# Editing a minibinder against Alicyclobacillus TsaE

The target is TsaE from Alicyclobacillus, a protein of tRNA threonylcarbamoyladenosine biosynthesis. The site comprises an exposed strand, the loop leading into it and a neighboring helical patch.

Target sequence: MEAREWRVDDELAMKRLGERLGALLAPGDAVLLEGPMGAGKTTFAAGVGAGAGVAQPMTSPTYVLRQEHRGRFRVAHYDLYRLYADPERPETLDLESVWALGLDDDLAGGAILLIEWPGPLAEEMEAYLRIILRPEGRARTVRAEAFGMRPESILKEWTAS

Starting binder, 73 residues: MEYEVPARRLEPLFSETDAARQAIRRGATVTVRVVRTSSERGDFAALAIPLDDDGNYTIVYVFLADLERSLAR

Predicted structure:
């Protein structure tokens, strides 16, 4: 497992960091996005979408569980918050509902996956990039952990650019 | 099964800045497909929303119950 960490001072820097990642993503890549509300997940996700060539800003509307976008490739954006009985307890994620949203088809079909509130989903995947956002005073810490050969290659290129 | 819905009633499902909401305001026709689950949380609705006249669209998943509440207004 390879890991990197950034300190990010504002929303524009957060979006730019996401844009650099999004430019590197290809079908089959999975990004698991963790952090408390207000940590910058939506700003980072909007950056990822822009970097992947999605024309319209990606958002996380309260009622929307999954949204398919088109950029350079198909992008499947999940926000699983409302599928938990208790979002602070990852084991309460309703995995049956996650599969019904089509996650396994997206994995097989070669979409770029961006998953907010992923809970225990890492245990269902062989390769992924895990992004952890934390508030740190007025700044944010962005930690990236790469699991698998392709995610490790992405992380290396992301930190070199 | 797919069917069309009165799209303006779906606006509250989206934030003011969502491309989907903007398309609905411009008169986009929304097609709904019910996605059955065995979960106690219920079924989903998949909403196909054209974003422009050039064939671009998005597919949005919400709880079926949330769709039904939005349509009932």
């Amino acid at each position: 497992m390879e890991a990197r960490e950034w300190r990010v001072d504002d929303e524009l820097a957060m979006k730019r960091l996401g844009e650099r990642l999004g430019a590197l993503l290809a079908p089959g890549d999975a990004v698991l996005l963790e952090g408390p509300m207000g940590a910058g997940k939506t700003t980072f996700a909007a950056g990822v979408g822009a970097g992947a060539g999605v024309a319209q800003p990606m958002t996380s509307p309260t009622y929307v569980l999954r949204q398919e976008h088109r950029g350079r490739f198909r992008v499947a954006h999940y926000d699983l918050y409302r599928l938990y009985a208790d979002p602070e307890r990852p084991e309460t994620l309703d995995l049956e509902s996650v599969w019904a949203l089509g996650l396994d088809d997206d994995l097989a079909g070669g979409a770029i996956l961006l998953i907010e509130w992923p809970g225990p989903l890492a245990e269902e995947m062989e390769a992924y990039l895990r992004i952890i956002l934390r508030p740190e005073g007025r700044a944010r810490t962005v930690r990236a952990e790469a699991f698998g050969m392709r995610p490790e290659s992405i992380l290396k290129e992301w930190t070199a650019s | 099964m797919e069917y069309e819905v009165p799209a303006r009633r779906l606006e509250p499902l989206f934030s003011e800045t969502d491309a989907a909401r903007q398309a609905i305001r411009r008169g986009a026709t929304v097609t709904v497909r019910v996605v059955r689950t065995s979960s106690e949380r219920g079924d989903f609705a998949a909403l196909a929303i054209p974003l422009d006249d050039d064939g671009n669209y998005t597919i949005v998943y919400v709880f079926l119950a949330d769709l039904e509440r939005s349509l009932a207004r």

The binder's fourth strand pairs with target Leu65 to Glu68. To one side lies the target loop carrying Pro61 to Val64, and nearby are target Arg82, Leu83 and the stretch from Asp94 to Leu101. All structures here are modeled, so every binding effect is a prediction, not a measurement. Each round edits the baseline, the best binder so far.

## Round 1: Leu13→Ala, Ser15→Ala

Leu13, in the first helix, rests against target Tyr63, and loop residue Ser15 grazes target Pro61. The predicted outcome is a loss of binding. Ala13 still reaches the tyrosine but probably buries less of it, and binder Phe14 shifts off target Val64.

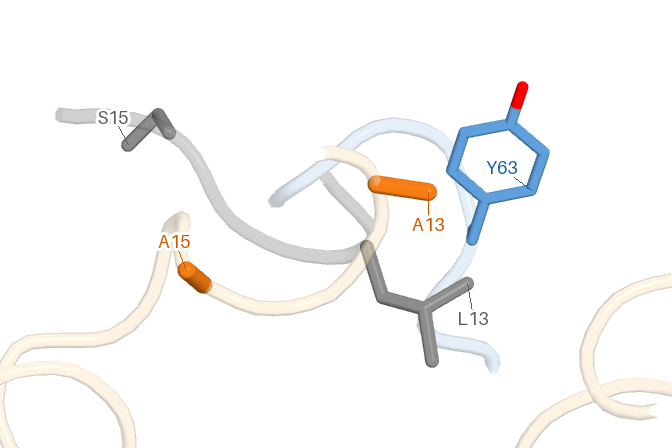
Leu13→Ala and Ser15→Ala appear with target Tyr63, with old side chains gray, new ones orange and the target's blue. Throughout, dashed lines are the polar contacts of just the one model drawn; a bond that most other predictions lack is treated as absent in the text.

## Round 2: Ile59→Tyr, Asp66→Tyr

Ile59, on the pairing strand, meets target Glu68, while Asp66, in the last helix, forms a salt bridge with target Arg82. In silico, affinity declines relative to the baseline. Tyr59 keeps only the backbone hydrogen bond, and Tyr66 touches target Tyr63 but cannot replace the charge pair, a plausible cost.

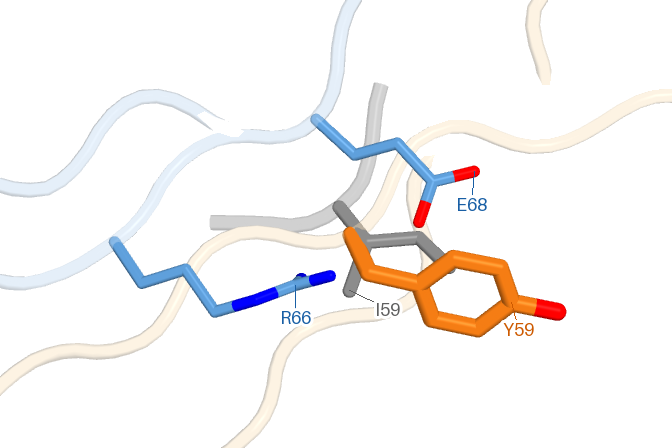
Ile59→Tyr is shown with target Arg66 and Glu68.

## Round 3: Arg41→Leu, Tyr61→His

Loop residue Arg41 hydrogen-bonds to the target backbone from Arg82 to Tyr84. Strand residue Tyr61 pairs with target Leu65 and Arg66 and touches target Leu101. This variant is a stronger predicted binder and becomes the baseline.

His61 preserves the tyrosine's contacts, while Leu41 gives up the hydrogen bonds and stays against target Leu83 and Asp94. Leucine may be cheaper to bury than a flexible, charged arginine, but neither edit is tested alone.

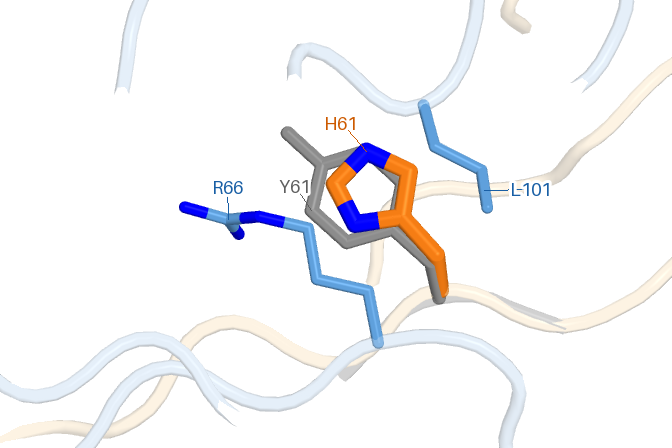
Tyr61→His is shown with target Arg66 and Leu101.

## Round 4: Asp18→Glu, Leu41→Ser, Thr58→Ile, Val60→Gln

Asp18, in the second helix, hydrogen-bonds to target Thr59. Leu41 covers target Leu83, and strand residues Thr58 and Val60 meet target Gln67. Predicted outcome: likely on par with the baseline, which stays. Ser41 bonds to target Asp94 and Gln60 to target Gln67, perhaps offsetting the bonds lost at binder positions 18 and 58.

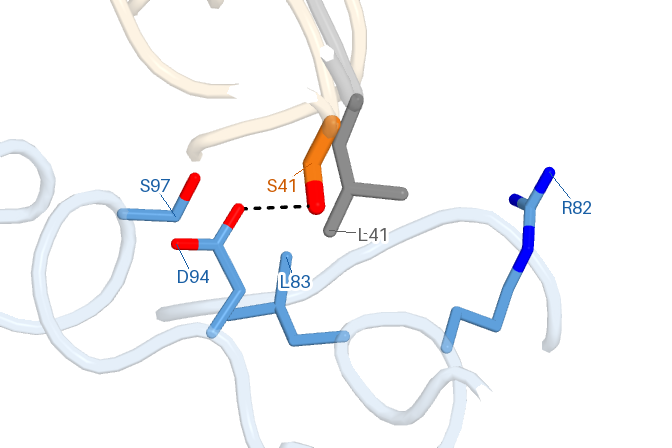
Leu41→Ser is shown with target Arg82, Leu83, Asp94 and Ser97.

## Round 5: Pro12→Leu, Leu41→Met, Phe44→Leu, Ile59→Leu

Phe44, on the third strand, spans target Leu65, Leu83, Ser97, Ala100 and Leu101. Pro12 skims target Tyr63, Leu41 meets target Leu83, and Ile59 meets target Glu68. The set doesn't move predicted binding and is dropped. Leu44 reaches only target Ala100 and Leu101, while Met41 adds target Tyr84, possibly compensating.

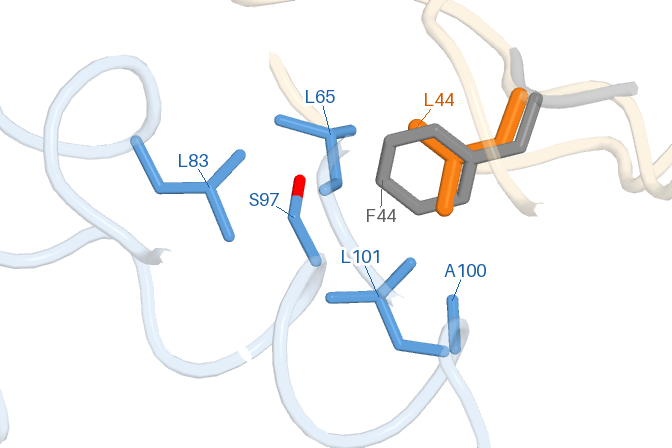
Phe44→Leu is shown with target Leu65, Leu83, Ser97, Ala100 and Leu101.

## Round 6: Phe44→Met, Thr58→Ser, Val62→Tyr, Phe63→Lys

Phe44 and pairing-strand Phe63 share target Leu65 and Leu83. Thr58 bonds to target Gln67, and Val62 touches target Val64. The modeled outcome is a loss of binding. Met44 and Lys63 both leave those leucines, and Ser58 loses its hydrogen bonds. Lys63 bonds to the backbone of target Arg82 but brings like charges together, probably adding to the cost.

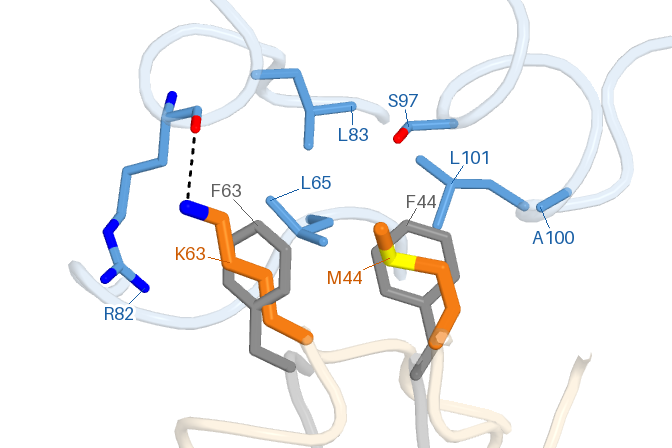
Phe44→Met and Phe63→Lys are shown with target Leu65, Arg82, Leu83, Ser97, Ala100 and Leu101.

## Round 7: Ile59→Leu, Ala65→Arg

Ile59 lies against target Glu68, while Ala65, in the last helix, has no lasting partner. Computed affinity is on par with the baseline, which stays. Leu59 keeps the backbone bond but loses the side-chain contact, which seems dispensable. Arg65 approaches target Arg82 without evident penalty.

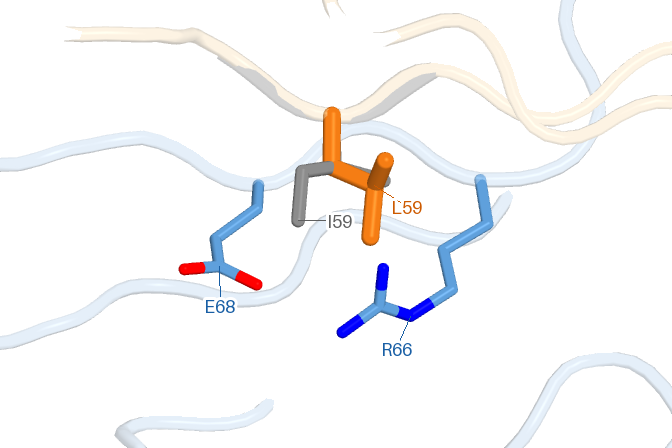
Ile59→Leu is shown with target Arg66 and Glu68.

## Round 8: Leu13→Phe, Phe14→Met, Ala20→Phe, Phe63→Thr

Leu13 and Phe14 touch target Tyr63 and Val64 respectively, and Ala20 grazes target Gln67. Phe63 covers target Leu65, Arg82 and Leu83. The variant is a weaker predicted binder. Phe13 keeps its partner, but Met14 and Phe20 hold none, and Thr63 seems too small to cover the ring's patch.

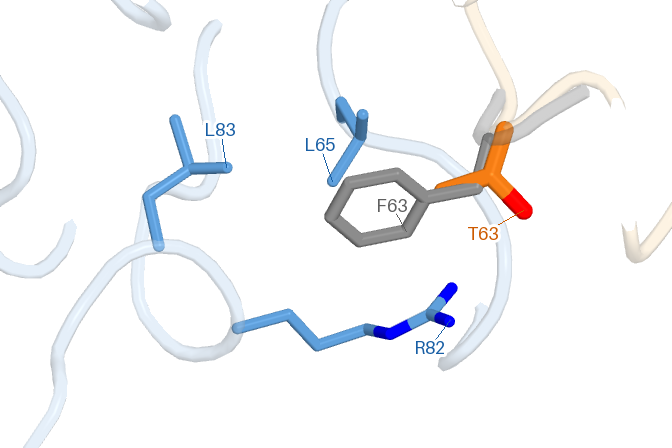
Phe63→Thr is shown with target Leu65, Arg82 and Leu83.

## Round 9: Glu16→Asp, Ala65→Arg

Neither loop residue Glu16 nor Ala65 consistently touches the target. Predicted outcome: likely level with the baseline, so neither edit is kept. Asp16 finds no partner, and Arg65 again sits near target Arg82, leaving the interface much as it was.

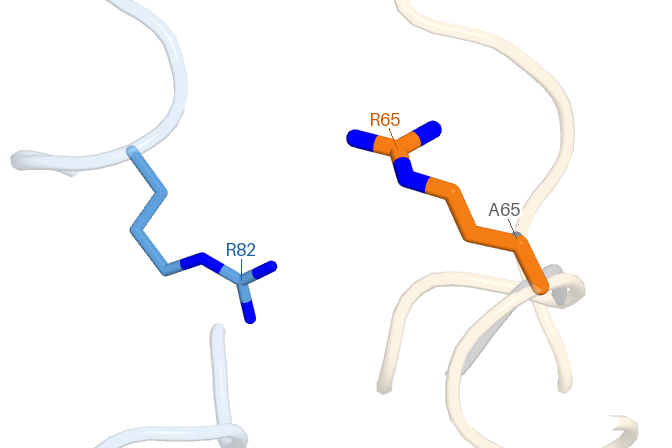
Ala65→Arg is shown with target Arg82.

## Round 10: Ser39→Thr, Phe63→Tyr

Loop residue Ser39 hydrogen-bonds to target Asp94 and Ser97, and Phe63 covers target Leu65, Arg82 and Leu83. The pair leaves modeled binding about the same and is dropped. Thr39 keeps the bond to target Ser97. Tyr63 loses target Leu83 but bonds to the backbone of target Arg82, perhaps an even trade.

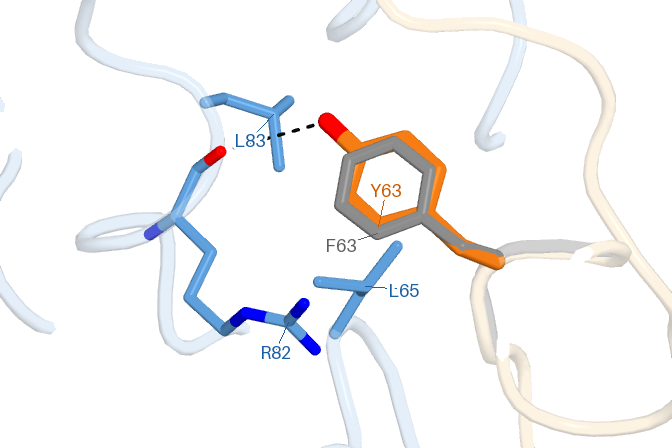
Phe63→Tyr is shown with target Leu65, Arg82 and Leu83.

## Round 11: Glu16→Asp, Thr17→Val, Ser38→Asp, Ile59→Leu

In the binder's loops, Glu16 is unengaged, Thr17 brushes target Thr59 and Ser38 bonds to target Glu96. Ile59 pairs with target Glu68. The predicted outcome is a gain in binding, and all these edits enter the baseline.

Asp16 now hydrogen-bonds to the backbone and side chain of target Thr62, and both it and Val17 lie against target Pro61. Asp38 loses the serine's bonds. A better hold on the target loop is the likely gain. Asp16 made no such contacts in round 9, so it may need a companion such as Val17.

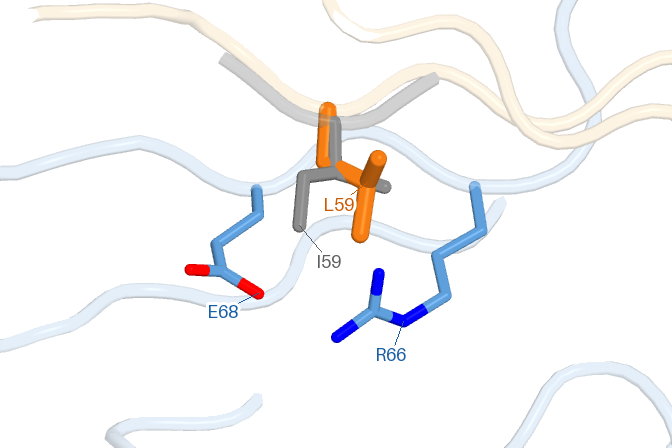
Ile59→Leu is shown with target Arg66 and Glu68.

## Round 12: Asp16→Thr, Val35→Lys

Asp16 holds target Pro61 and Thr62, and Val35, on the second strand, skims target Ala100. In silico, affinity falls below the baseline. Thr16 bonds through its backbone to target Thr59, and Lys35 to the backbone of target Ala100. Neither apparently repays the lost hold on target Thr62.

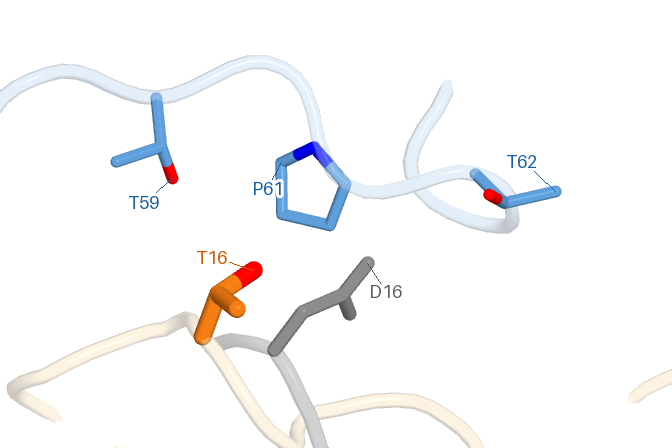
Asp16→Thr is shown with target Thr59, Pro61 and Thr62.

## Round 13: Ser39→Tyr, Phe63→Asn

Ser39 bonds to target Asp94 and Ser97, while Phe63 covers target Leu65, Arg82 and Leu83. The variant is expected to bind more weakly. Tyr39 bonds to target Glu96 instead, and the small, polar Asn63 hardly reaches its patch, again suggesting that the ring matters.

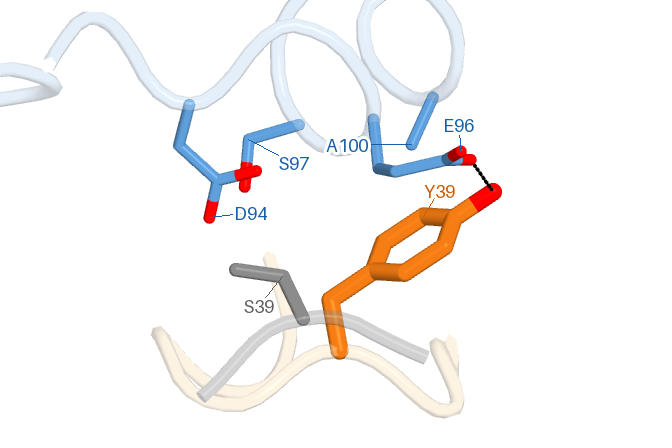
Ser39→Tyr is shown with target Asp94, Glu96, Ser97 and Ala100.

## Round 14: Leu41→Tyr, Phe44→Leu

Both old residues touch target Leu83, with Phe44 extending across the hydrophobic patch. Predicted outcome: likely on par with the baseline, which stays. Leu44 again retreats to target Ala100 and Leu101. Tyr41 adds bonds to the backbone of target Tyr84 and Ala85, which may balance that.

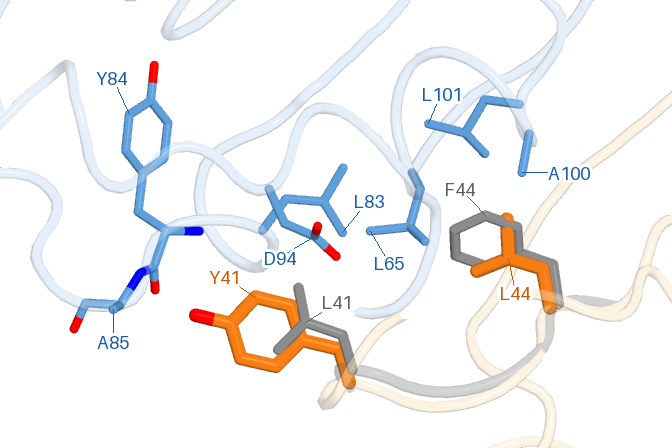
Phe44→Leu and Leu41→Tyr are shown with target Leu65, Leu83, Tyr84, Ala85, Asp94, Ala100 and Leu101.

## Round 15: Asp16→Trp, Glu40→Met, Leu41→Thr, Asp66→Trp

Asp16 bonds to target Thr62, Leu41 touches target Leu83 and Asp66 pairs with target Arg82. Loop residue Glu40 has no regular partner. The set greatly impairs predicted binding. Trp16 and Thr41 make new contacts, but the bonds to target Thr62 and the salt bridge disappear. Bulk seems a poor substitute for these polar matches.

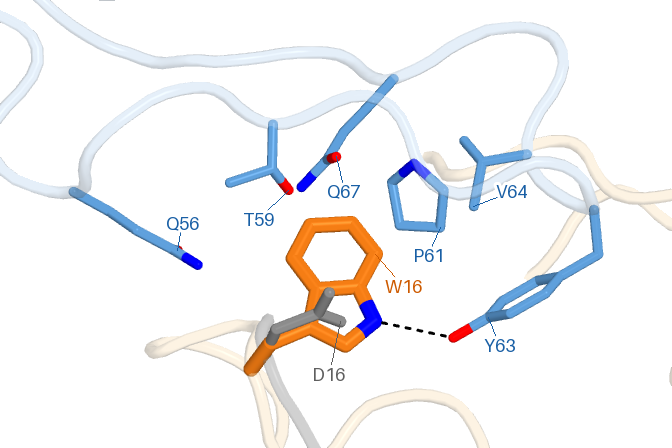
Asp16→Trp is shown with target Gln56, Thr59, Pro61, Tyr63, Val64 and Gln67, with the old binder laid onto the new pose.

## Round 16: Gln22→His, Leu51→Tyr, Val60→Met, Phe63→Tyr

Helix residue Gln22 and loop residue Leu51 graze target Gln56. Val60 meets target Val64 and Gln67, and Phe63 covers target Leu65, Arg82 and Leu83. The computed outcome is a loss of binding. Met60 keeps its partners and Tyr63 repeats its earlier trade, while binder Thr58 loses its bond to target Gln67. Since Tyr63 was tolerated in round 10, the cause is unclear.

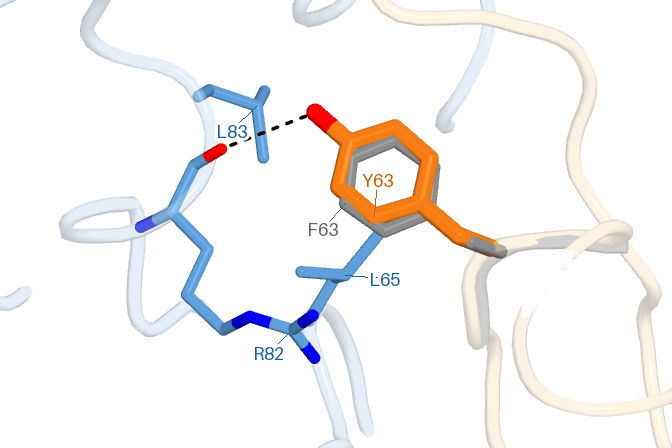
Phe63→Tyr is shown with target Leu65, Arg82 and Leu83.

## Round 17: Asp16→Glu, Gln22→Asn, Leu51→Val, Phe63→Tyr

Asp16 holds target Thr62, Gln22 and Leu51 skim target Gln56, and Phe63 reaches target Leu83. In silico, affinity drops far below the baseline. The contact losses of round 16 recur, and Glu16 also misses the side chain of target Thr62. Its extra length may fit poorly, though the contacts hardly explain so large a drop.

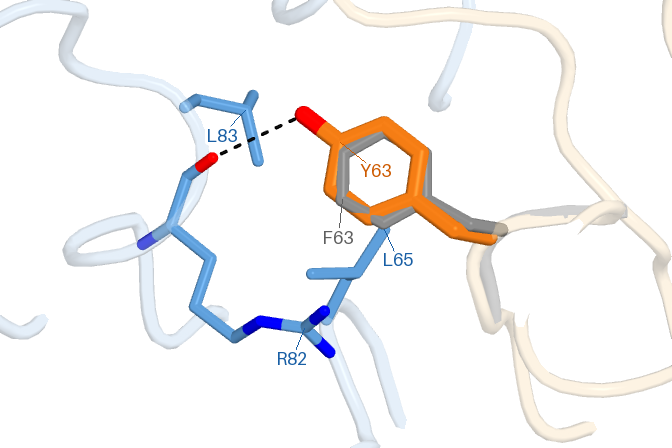
Phe63→Tyr is shown with target Leu65, Arg82 and Leu83.

## Round 18: Leu13→Lys, Phe44→Trp, Val60→Gln, Val62→Ile

Leu13, Val60 and Val62 together cover target Tyr63 and Val64, and Phe44 fills the hydrophobic patch. This variant is a far weaker predicted binder. Its placement on the target is too uncertain to read contacts from. Crowding by tryptophan and added polarity at nonpolar contacts are possible causes.

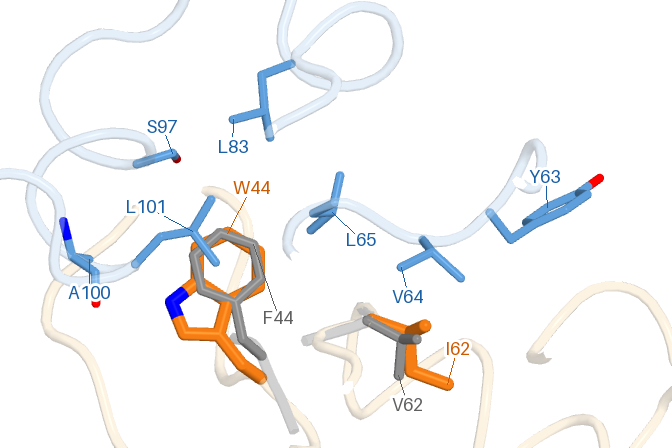
Phe44→Trp and Val62→Ile are shown with target Tyr63, Val64, Leu65, Leu83, Ser97, Ala100 and Leu101.

## Round 19: Asp16→Phe, Gln22→Leu, Phe44→Met, Leu59→Arg

Asp16 bonds to target Thr62, Gln22 brushes target Gln56, Phe44 spans the hydrophobic patch and Leu59 pairs with target Glu68. Predicted outcome: likely far looser than the baseline. Phe16 loses the hydrogen bonds, and Met44 misses target Leu83 and Ala100. These losses probably outweigh a new salt bridge from Arg59 to target Glu68.

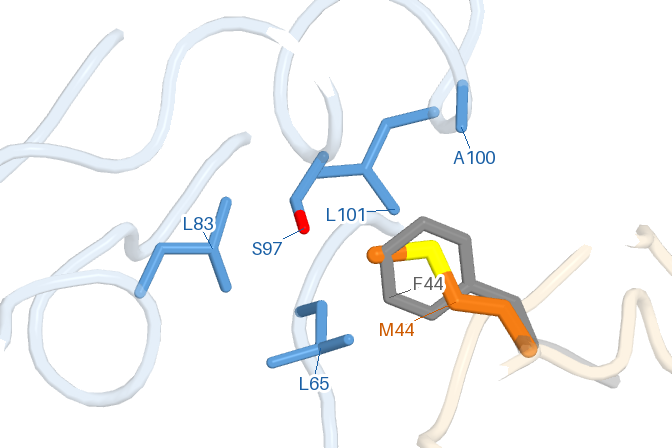
Phe44→Met is shown with target Leu65, Leu83, Ser97, Ala100 and Leu101.

## The final design

The best design is that of round 11, carrying Glu16→Asp, Thr17→Val, Ser38→Asp, Arg41→Leu, Ile59→Leu and Tyr61→His. It is predicted to bind far better than the start, with a confidently modeled interface.

Final sequence: MEYEVPARRLEPLFSDVDAARQAIRRGATVTVRVVRTDSELGDFAALAIPLDDDGNYTLVHVFLADLERSLAR

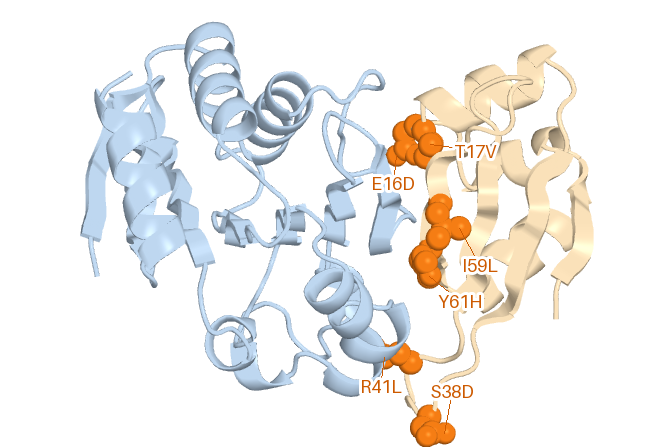
The final complex shows the target in pale blue and the binder in pale orange, with side chains that differ from the start as orange spheres.

## What this target wants

The predictions favor a binder strand paired with target Leu65, Arg66 and Glu68 through the backbone of binder positions 59 and 61, with valines at 60 and 62 against target Val64. Phenylalanines at binder positions 44 and 63 cover target Leu65 and Leu83. Leucine at 44 and tyrosine at 63 are tolerated in some combinations.

Around this core, the models favor binder Asp16 with Val17 at target Pro61 and Thr62, Leu13 at target Tyr63, and Asp66 opposite target Arg82. A small hydroxyl side chain suits binder position 39, and several uncharged residues suit position 41.

The predictions disfavor designs that replace binder Asp16 or Asp66, remove the ring at 63, or put methionine or tryptophan at 44. Because the edits came in groups, each of these preferences remains an inference.